Engineer: An arginine sits on a strand of our target, in a site rich in tyrosines. The target is a YdhG-like domain-containing protein from Actinomycetes, and we start from a helical minibinder.

Target: MEKTGQPVEEHLAGVTPKRRRADAERLVPLLTRVTGQPAEMWGTVVGFGQYHYKYASGHEGDAPAAGFAARKAATTVYVYDGVDAHQENLARLGPHTTGVGCIYLKDLDAVDLEVLEQIVAASYAKLGDGPWTDRARDGASS

Starting binder: GEEEIIDSIFKEVLEDMLDDDKEQVKEEFKLVIKYLKEKGSEGLEEFLKKLIKKLEENGPMMVINVLKFVLKKLKQGVSPKVLKKVMEKMVNQ

The predicted pose of the binder on its target:
């Protein structure tokens, strides 16, 4: 996956409905604080940090280490170490649904944002400790 | 019924997956589908573990998590037939 260079503020201005945009605008400073990384666009994902992956076949690329996407039906918060690692905190989070590696949130006002921060912080830290060749959490991301 | 189970599992795998992750998941699913066509369901658990082990060295986390999810469903008793249909649905998207 590649960074697209679109300004995050420009992307967020196009987000609908108003609730989705308002929630996205709240998540930017929240995830910036949790990760210590600036928000950057990766296609339609607002990403924070990165890691480098490589298949045995030689195929390789970069992925964001944390991120969210403002979708019409819900805000998607990516949990790249997988939701199974966060079941205790997910039980405390408030209303949500999940996929394999993401949390779907319809209304951040109904969610315990401290719990969400704990989930993202733990997930982000795990990507910094993994076997990847590049780690965004080392503070040298650029 | 079976279709509802397939749709439920498919939603967890696919919903809002990143485009690059989708393509890589499709490639891994093609390998599993090929295995099932050629070898049947015997040894599927071990084949999945082997794929996961290869990727855990430095593969993309979302693809690893999807394969671990499929392995988890297999271990929970979801039939290889149902899982094959989920993977085929993903590949044919």
């Amino acid at each position: 996956m590649e960074k697209t260079g679109q300004p995050v503020e420009e992307h967020l201005a196009g987000v609908t409905p108003k609730r989705r945009r308002a929630d996205a605008e709240r998540l930017v400073p929240l995830l910036t604080r949790v990760t210590g990384q600036p928000a950057e666009m990766w296609g339609t994902v607002v990403g924070f940090g990165q890691y480098h992956y490589k298949y045995a076949s030689g195929h390789e690329g970069d992925a964001p280490a944390a991120g969210f996407a403002a979708r019409k039906a819900a805000t998607t918060v990516y949990v790249y170490d997988g939701v199974d690692a966060h079941q205790e905190n997910l039980a405390r989070l408030g209303p949500h649904t999940t996929g394999v590696g993401c949390i779907y949130l319809k209304d951040l006002d109904a969610v315990d944002l401290e719990v969400l921060e704990q989930i993202v912080a733990a997930s982000y830290a795990k990507l910094g400790d993994g076997p990847w060749t590049d780690r965004a959490r080392d503070g040298a991301s650029s | 019924g079976e279709e509802e189970i397939i749709d439920s599992i498919f939603k967890e795998v696919l919903e809002d997956m990143l485009d690059d992750d989708k393509e890589q998941v499709k490639e891994e699913f093609k390998l599993v589908i090929k295995y099932l066509k050629e070898k049947g369901s015997e040894g599927l658990e071990e084949f999945l573990k082997k794929l996961i082990k290869k990727l855990e060295e430095n593969g993309p986390m979302m693809v690893i998590n999807v394969l671990k999810f499929v392995l988890k469903k297999l271990k929970q008793g979801v039939s290889p037939k149902v899982l094959k249909k989920v993977m085929e649905k993903m590949v044919n998207q």

Analyst: Every structure and binding outcome here comes from computation, not experiment. Each design is compared with the parent sequence, meaning the best one so far.

Engineer: With D16N+Q24D, is the binder predicted to hold the target more firmly?

Analyst: No, far less firmly. In the parent, the binder's loop residue Asp16 forms a salt bridge with that target arginine, Arg71, and hydrogen bonds to Thr76 and Tyr78. Binder Gln24, in helix 2, hydrogen bonds to the target's Tyr55 and His59. The mutant has no reliable placement. Asparagine lacks the charge for the bridge and aspartate has less reach than glutamine, so either could be responsible.

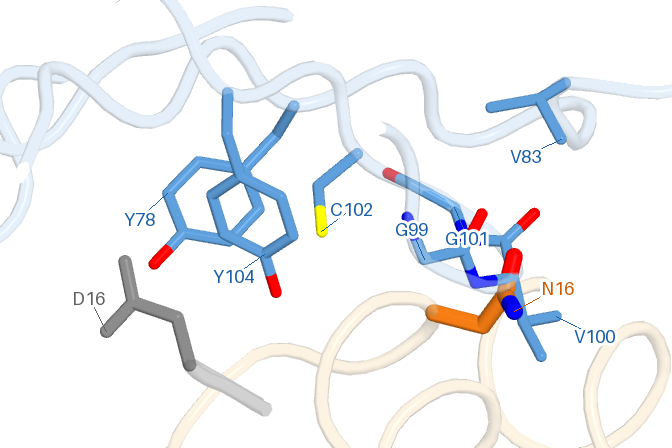
D16N laid onto the parent's pose near target Tyr78 and Tyr104, with the old side chain gray, the new one orange and target residues blue. Here and below, any dashes link polar atoms that lie close in one sampled model; only those that persist from model to model count as bonds in the text.

Engineer: Does V13D make the binder less effective in the model?

Analyst: Yes, predicted binding is weaker. Binder Val13, in helix 1, only grazes the target's Val100, yet aspartate leaves the docking uncertain. A charge may be unwelcome beside that nonpolar side chain, or may unsettle the helix.

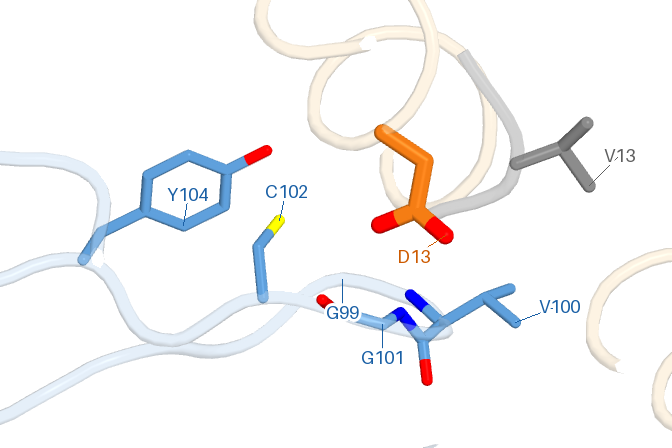
V13D laid onto the parent's pose near target Val100 and Gly101.

Engineer: If E12Y is made, do you expect a stronger or weaker binder?

Analyst: Neither; it is predicted to be comparable. Glu12, in the binder's first helix, hardly meets the target. Tyrosine lies against the target's Thr98, Gly99 and Val100 and adds hydrogen bonds to the backbone there. These contacts bring no clear gain, so the parent stays.

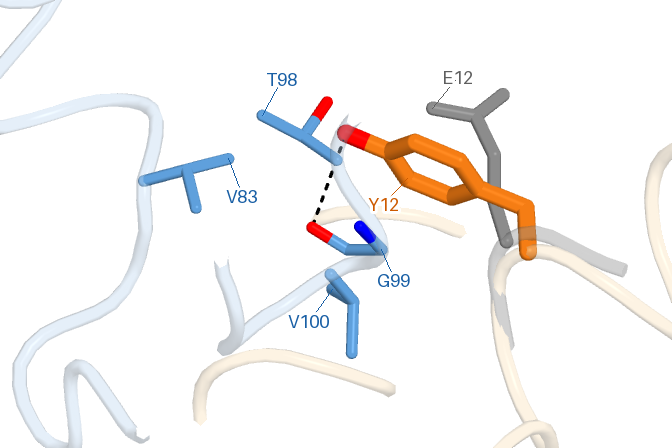
E12Y beside target Thr98, Gly99 and Val100.

Engineer: Would M61L give a firmer predicted hold?

Analyst: No, about as firm as before. Binder Met61, in helix 4, nestles among the target's Tyr51, Tyr80, Leu127 and Trp132. Leucine keeps that packing and the backbone hydrogen bond to Tyr51, giving up only the contact with Asp81. Either hydrophobic side chain seems to suit this largely aromatic pocket. We keep methionine.

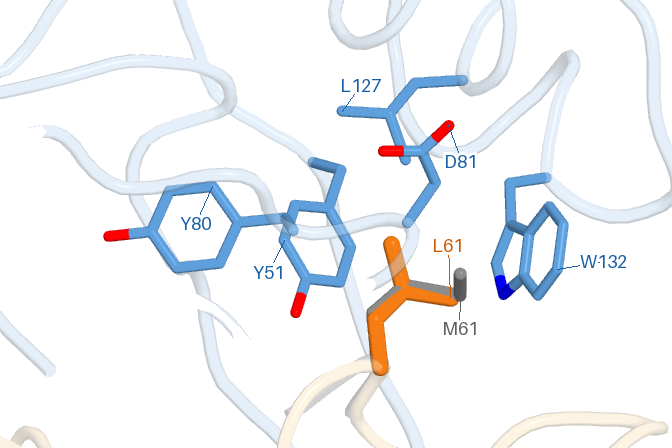
M61L among target Tyr51, Tyr80, Leu127 and Trp132.

Engineer: Is E15I+M62E expected to make binding less effective?

Analyst: Yes, less effective, with no dependable model of the complex. The binder's loop residue Glu15 only brushes target Cys102 and Tyr104, while Met62 in helix 4 rests against target Tyr80 and Gly101. Putting a charge into that packed spot could be costly, but isoleucine may contribute too.

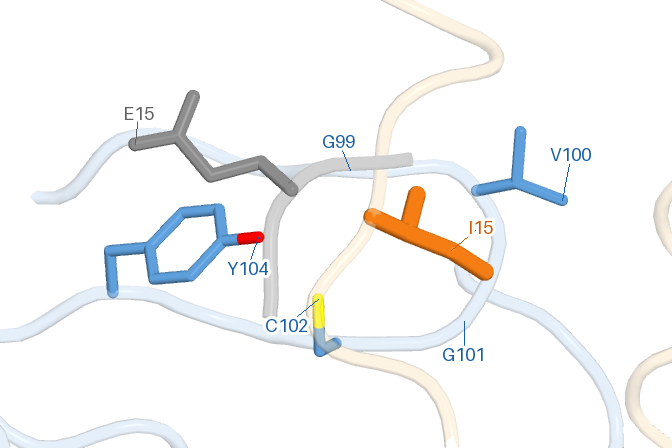
E15I near target Cys102 and Tyr104.

Engineer: Would you predict a stronger or weaker binder from D16E+L18K?

Analyst: Much weaker, and its position on the target is unresolved. Glutamate keeps the charge of binder Asp16, but its extra carbon may misalign the hydrogen bonds. Lysine puts a charge where the binder's loop residue Leu18 contacts target Met1 and Val45. The two effects cannot be separated.

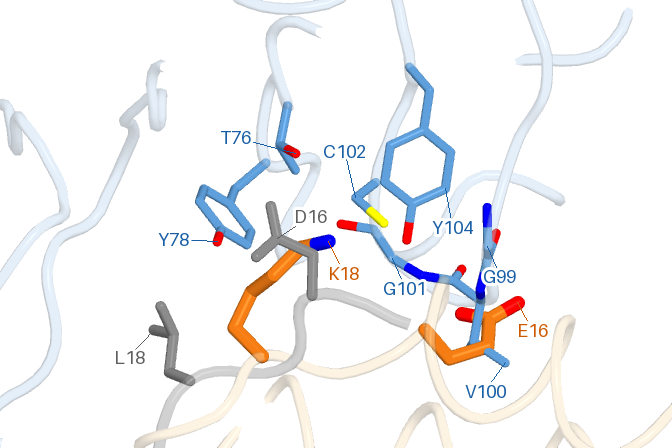
D16E+L18K laid onto the parent's pose, with target Thr76, Tyr78 and Tyr104.

Engineer: Does Q24L+F69Q tighten the modelled grip?

Analyst: No, it loosens it, and no convincing pose emerges. Leucine cannot make the side-chain hydrogen bonds of binder Gln24 to target Tyr55 and His59. Glutamine replaces Phe69, the ring in the binder's helix 4 that covers target Val100. Either loss might matter.

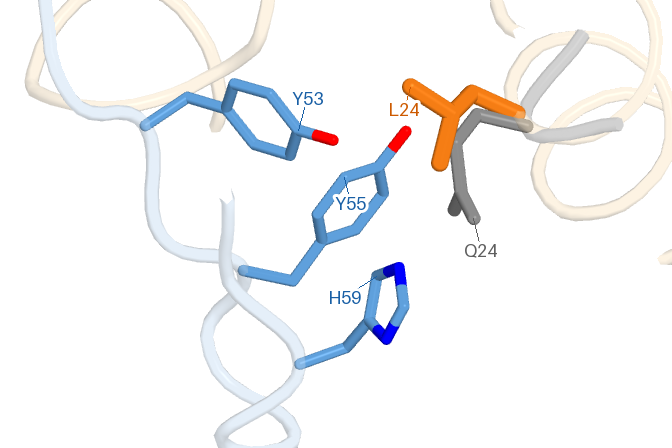
Q24L near target Tyr53, Tyr55 and His59.

Engineer: Does E15N+K72L reduce predicted binding?

Analyst: Yes, greatly, leaving the arrangement of the chains in doubt. Binder Glu15 has little contact to lose, whereas Lys72 in helix 4 forms a salt bridge with target Asp84 that leucine cannot make. That is a plausible cause, though asparagine could also alter the loop.

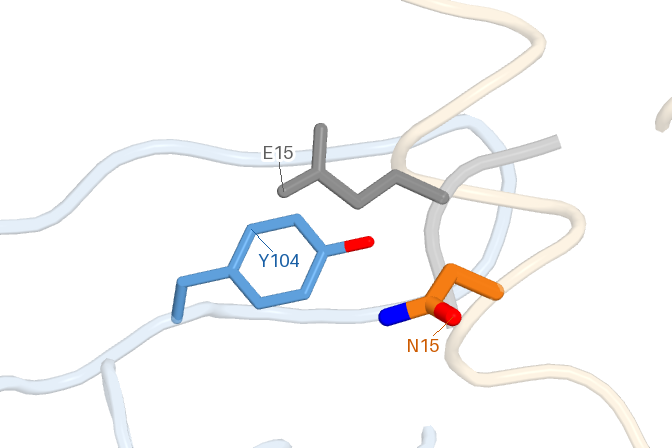
E15N laid onto the parent's pose near target Tyr104.

Engineer: With D16S, is the computed binding stronger or weaker?

Analyst: Weaker, without a trustworthy pose, and here the mutation stands alone. Serine can hydrogen bond, but it is short and neutral. I infer that the binder needs aspartate's charge and reach to engage target Arg71, Thr76 and Tyr78 together.

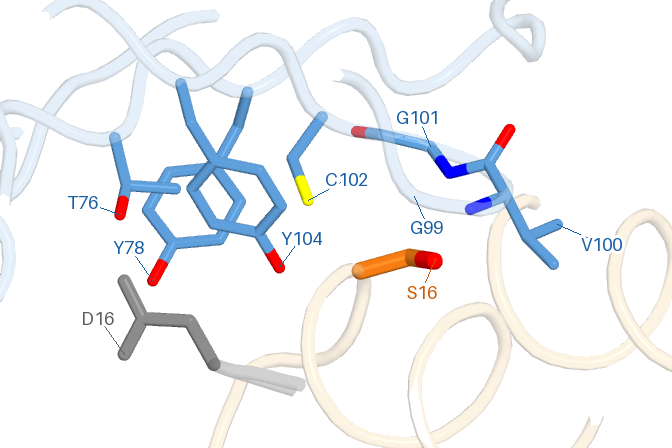
D16S laid onto the parent's pose near target Thr76, Tyr78 and Tyr104.

Engineer: Is a binder carrying V66E expected to hold on more firmly?

Analyst: No, far less firmly, and it finds no settled position. Binder Val66, in helix 4, has only glancing contact with target Val100, too little to explain such a drop. As with V13D, an acid may be poorly tolerated near that valine or within the binder's own packing.

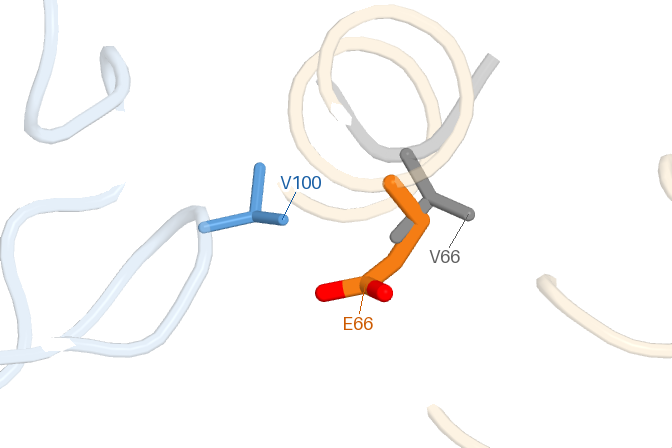
V66E near target Val100.

Engineer: Does N65Y leave the binder less effective, by prediction?

Analyst: Yes, less effective. Binder Asn65, also in helix 4, hydrogen bonds to the backbone of target Tyr80. With tyrosine the docking becomes unreliable. The large ring probably cannot fit where a compact amide meets the target's main chain.

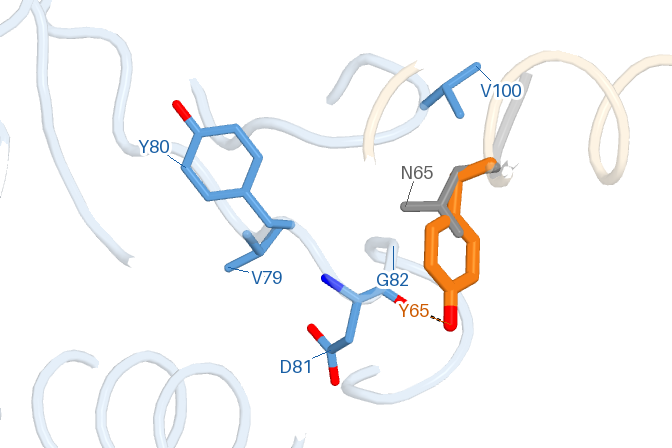
N65Y near target Tyr80, Asp81 and Gly82.

Engineer: If E12Y+L18Q is made, would you call the modelled binder stronger or weaker?

Analyst: Stronger, and it becomes the parent sequence. Binder Tyr12 again lies along target Thr98 to Val100. Gln18 keeps leucine's contacts with target Met1 and Val45 and adds a hydrogen bond to Tyr80, while binder Met61 slips away from target Asp81. Since E12Y alone changes little, glutamine seems to matter, by itself or together with the tyrosine. Its amide can bond to a polar neighbour while its stem still packs.

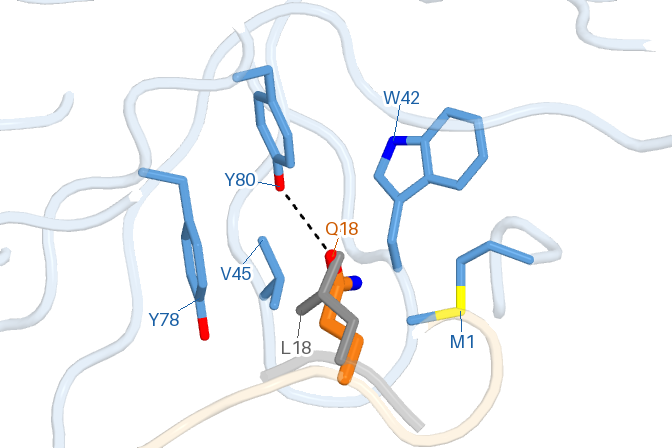
L18Q near target Met1, Val45 and Tyr80.

Engineer: Does D16W+P60M give a firmer hold in the predictions?

Analyst: No, a much looser one, and the binder shifts. Its Trp16 gives up the links to target Arg71, Thr76 and Tyr78, lying instead against Gly99, Val100, Cys102 and Tyr104. Binder Pro60, in a loop, contacts target Tyr53 and Tyr55; methionine keeps the Tyr53 packing but meets Tyr55 through a backbone hydrogen bond. Binder Gln18 and Asp20 also lose contacts with target Met1. New packing apparently cannot repay these losses, though the mutations are not separated.

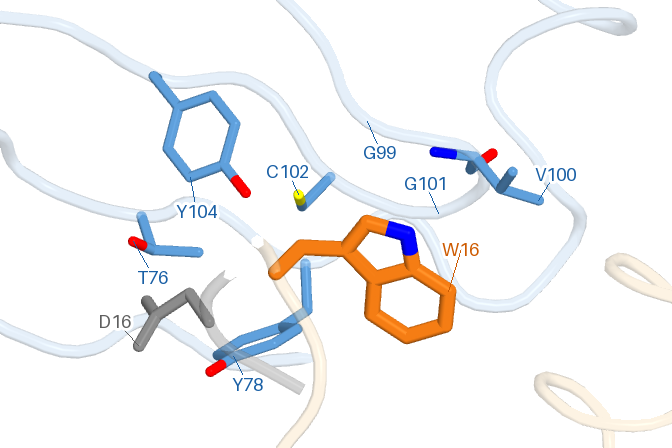
D16W near target Val100, Cys102 and Tyr104.

Engineer: Is E15S predicted to make the binder less effective?

Analyst: No, far more effective, so it joins the parent sequence. Binder Glu15 by now packs against target Tyr104 and bonds to it through the backbone. Serine sits against target Gly99 instead, binder Asp16 takes over the backbone hydrogen bond to Tyr104, and Met61 regains target Asp81. A small, neutral side chain may let the loop seat better.

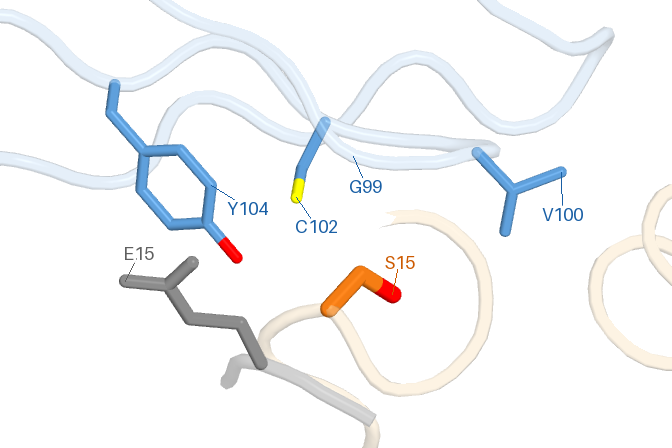
E15S near target Gly99, Val100 and Tyr104.

Engineer: What about L55I: stronger or weaker predicted binding?

Analyst: Much weaker. In this parent, binder Leu55 in helix 3 has no consistent target contact, and neither does isoleucine. Elsewhere, binder Asp21 gains a hydrogen bond to target Tyr55, but Gln18 leaves target Val45, Asp20 loses its bond to Met1, and Ile64 leaves Trp132. The effect looks indirect: isoleucine branches close to the backbone and may disturb how the helices pack.

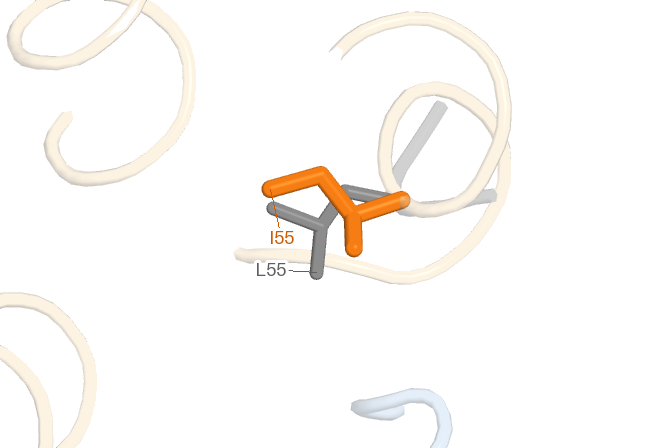
L55I, with no target residue close enough to be drawn.

Engineer: Would E57H+F69A be expected to hold the target more firmly?

Analyst: No, far less firmly, with no credible pose. The binder's loop residue Glu57 bonds through its backbone to target Arg135, and histidine removes a negative charge near that arginine. Alanine strips away the ring of binder Phe69 that covers target Val100. Both designs replacing Phe69 fare worse, but each carries another mutation.

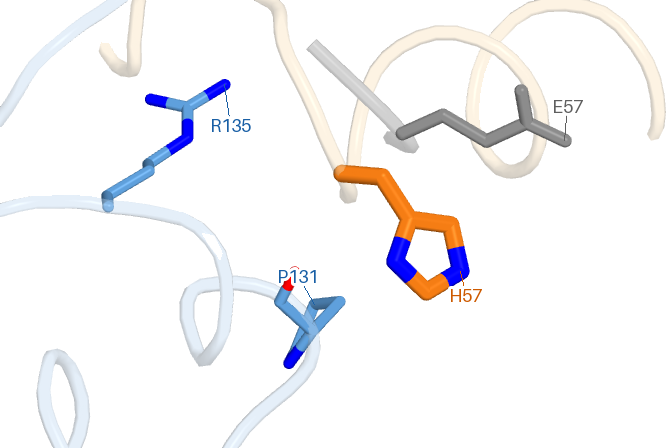
E57H near target Pro131 and Arg135.

Engineer: Does Q24F lower the binder's modelled effectiveness?

Analyst: No, it raises it, and we keep it. In this parent, binder Gln24 only leans on target Tyr55, without its original hydrogen bonds. Phenylalanine contacts Tyr53, Tyr55 and His59, although binder Ile64 loses touch with target Trp132. A ring seems well matched to this aromatic cluster. The earlier aspartate and leucine lack a ring, but they also come with other mutations.

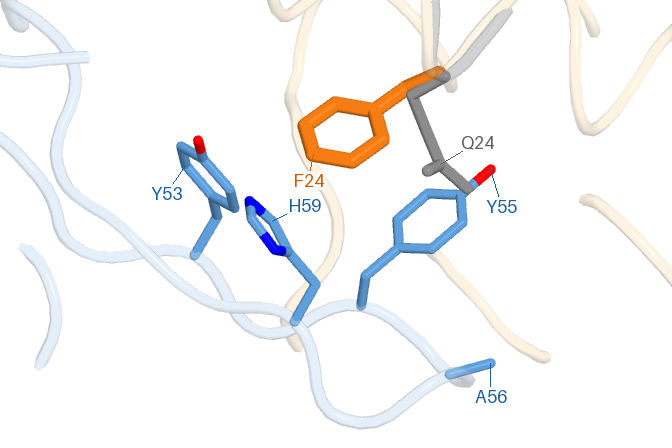
Q24F near target Tyr53, Tyr55 and His59.

Engineer: Which design is best overall?

Analyst: The one carrying E12Y+E15S+L18Q+Q24F, predicted to bind far better than the start, with a confidently modelled interface.

Final binder: GEEEIIDSIFKYVLSDMQDDDKEFVKEEFKLVIKYLKEKGSEGLEEFLKKLIKKLEENGPMMVINVLKFVLKKLKQGVSPKVLKKVMEKMVNQ

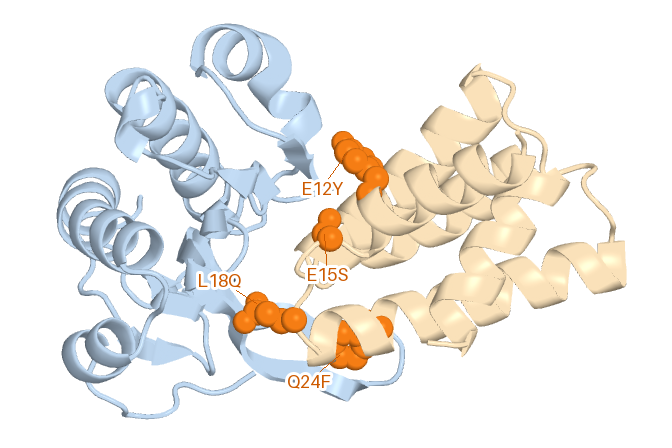
The final complex, with the target pale blue, the binder pale orange and the side chains that differ from the start as orange spheres.

Engineer: What does this target want from a binder?

Analyst: The predictions favor binder Asp16 facing the target's Arg71, Thr76 and Tyr78, with a small serine before it that, in the final model, bonds to the backbone of target Val100. They favor binder Tyr12 together with Gln18, though the glutamine's bond to target Tyr80 does not persist. The target's aromatic patches suit Phe24 and a hydrophobic side chain, methionine or leucine, at binder position 61, and the backbone of its Tyr80 suits the compact Asn65.

The favored designs also retain binder Pro60, Met62 and Phe69 for packing and Lys72 opposite target Asp84, though none is tested alone. The predictions argue against replacing binder Asp16, placing acids at positions 13 or 66, putting a bulky ring at 65, or swapping Leu55 for isoleucine.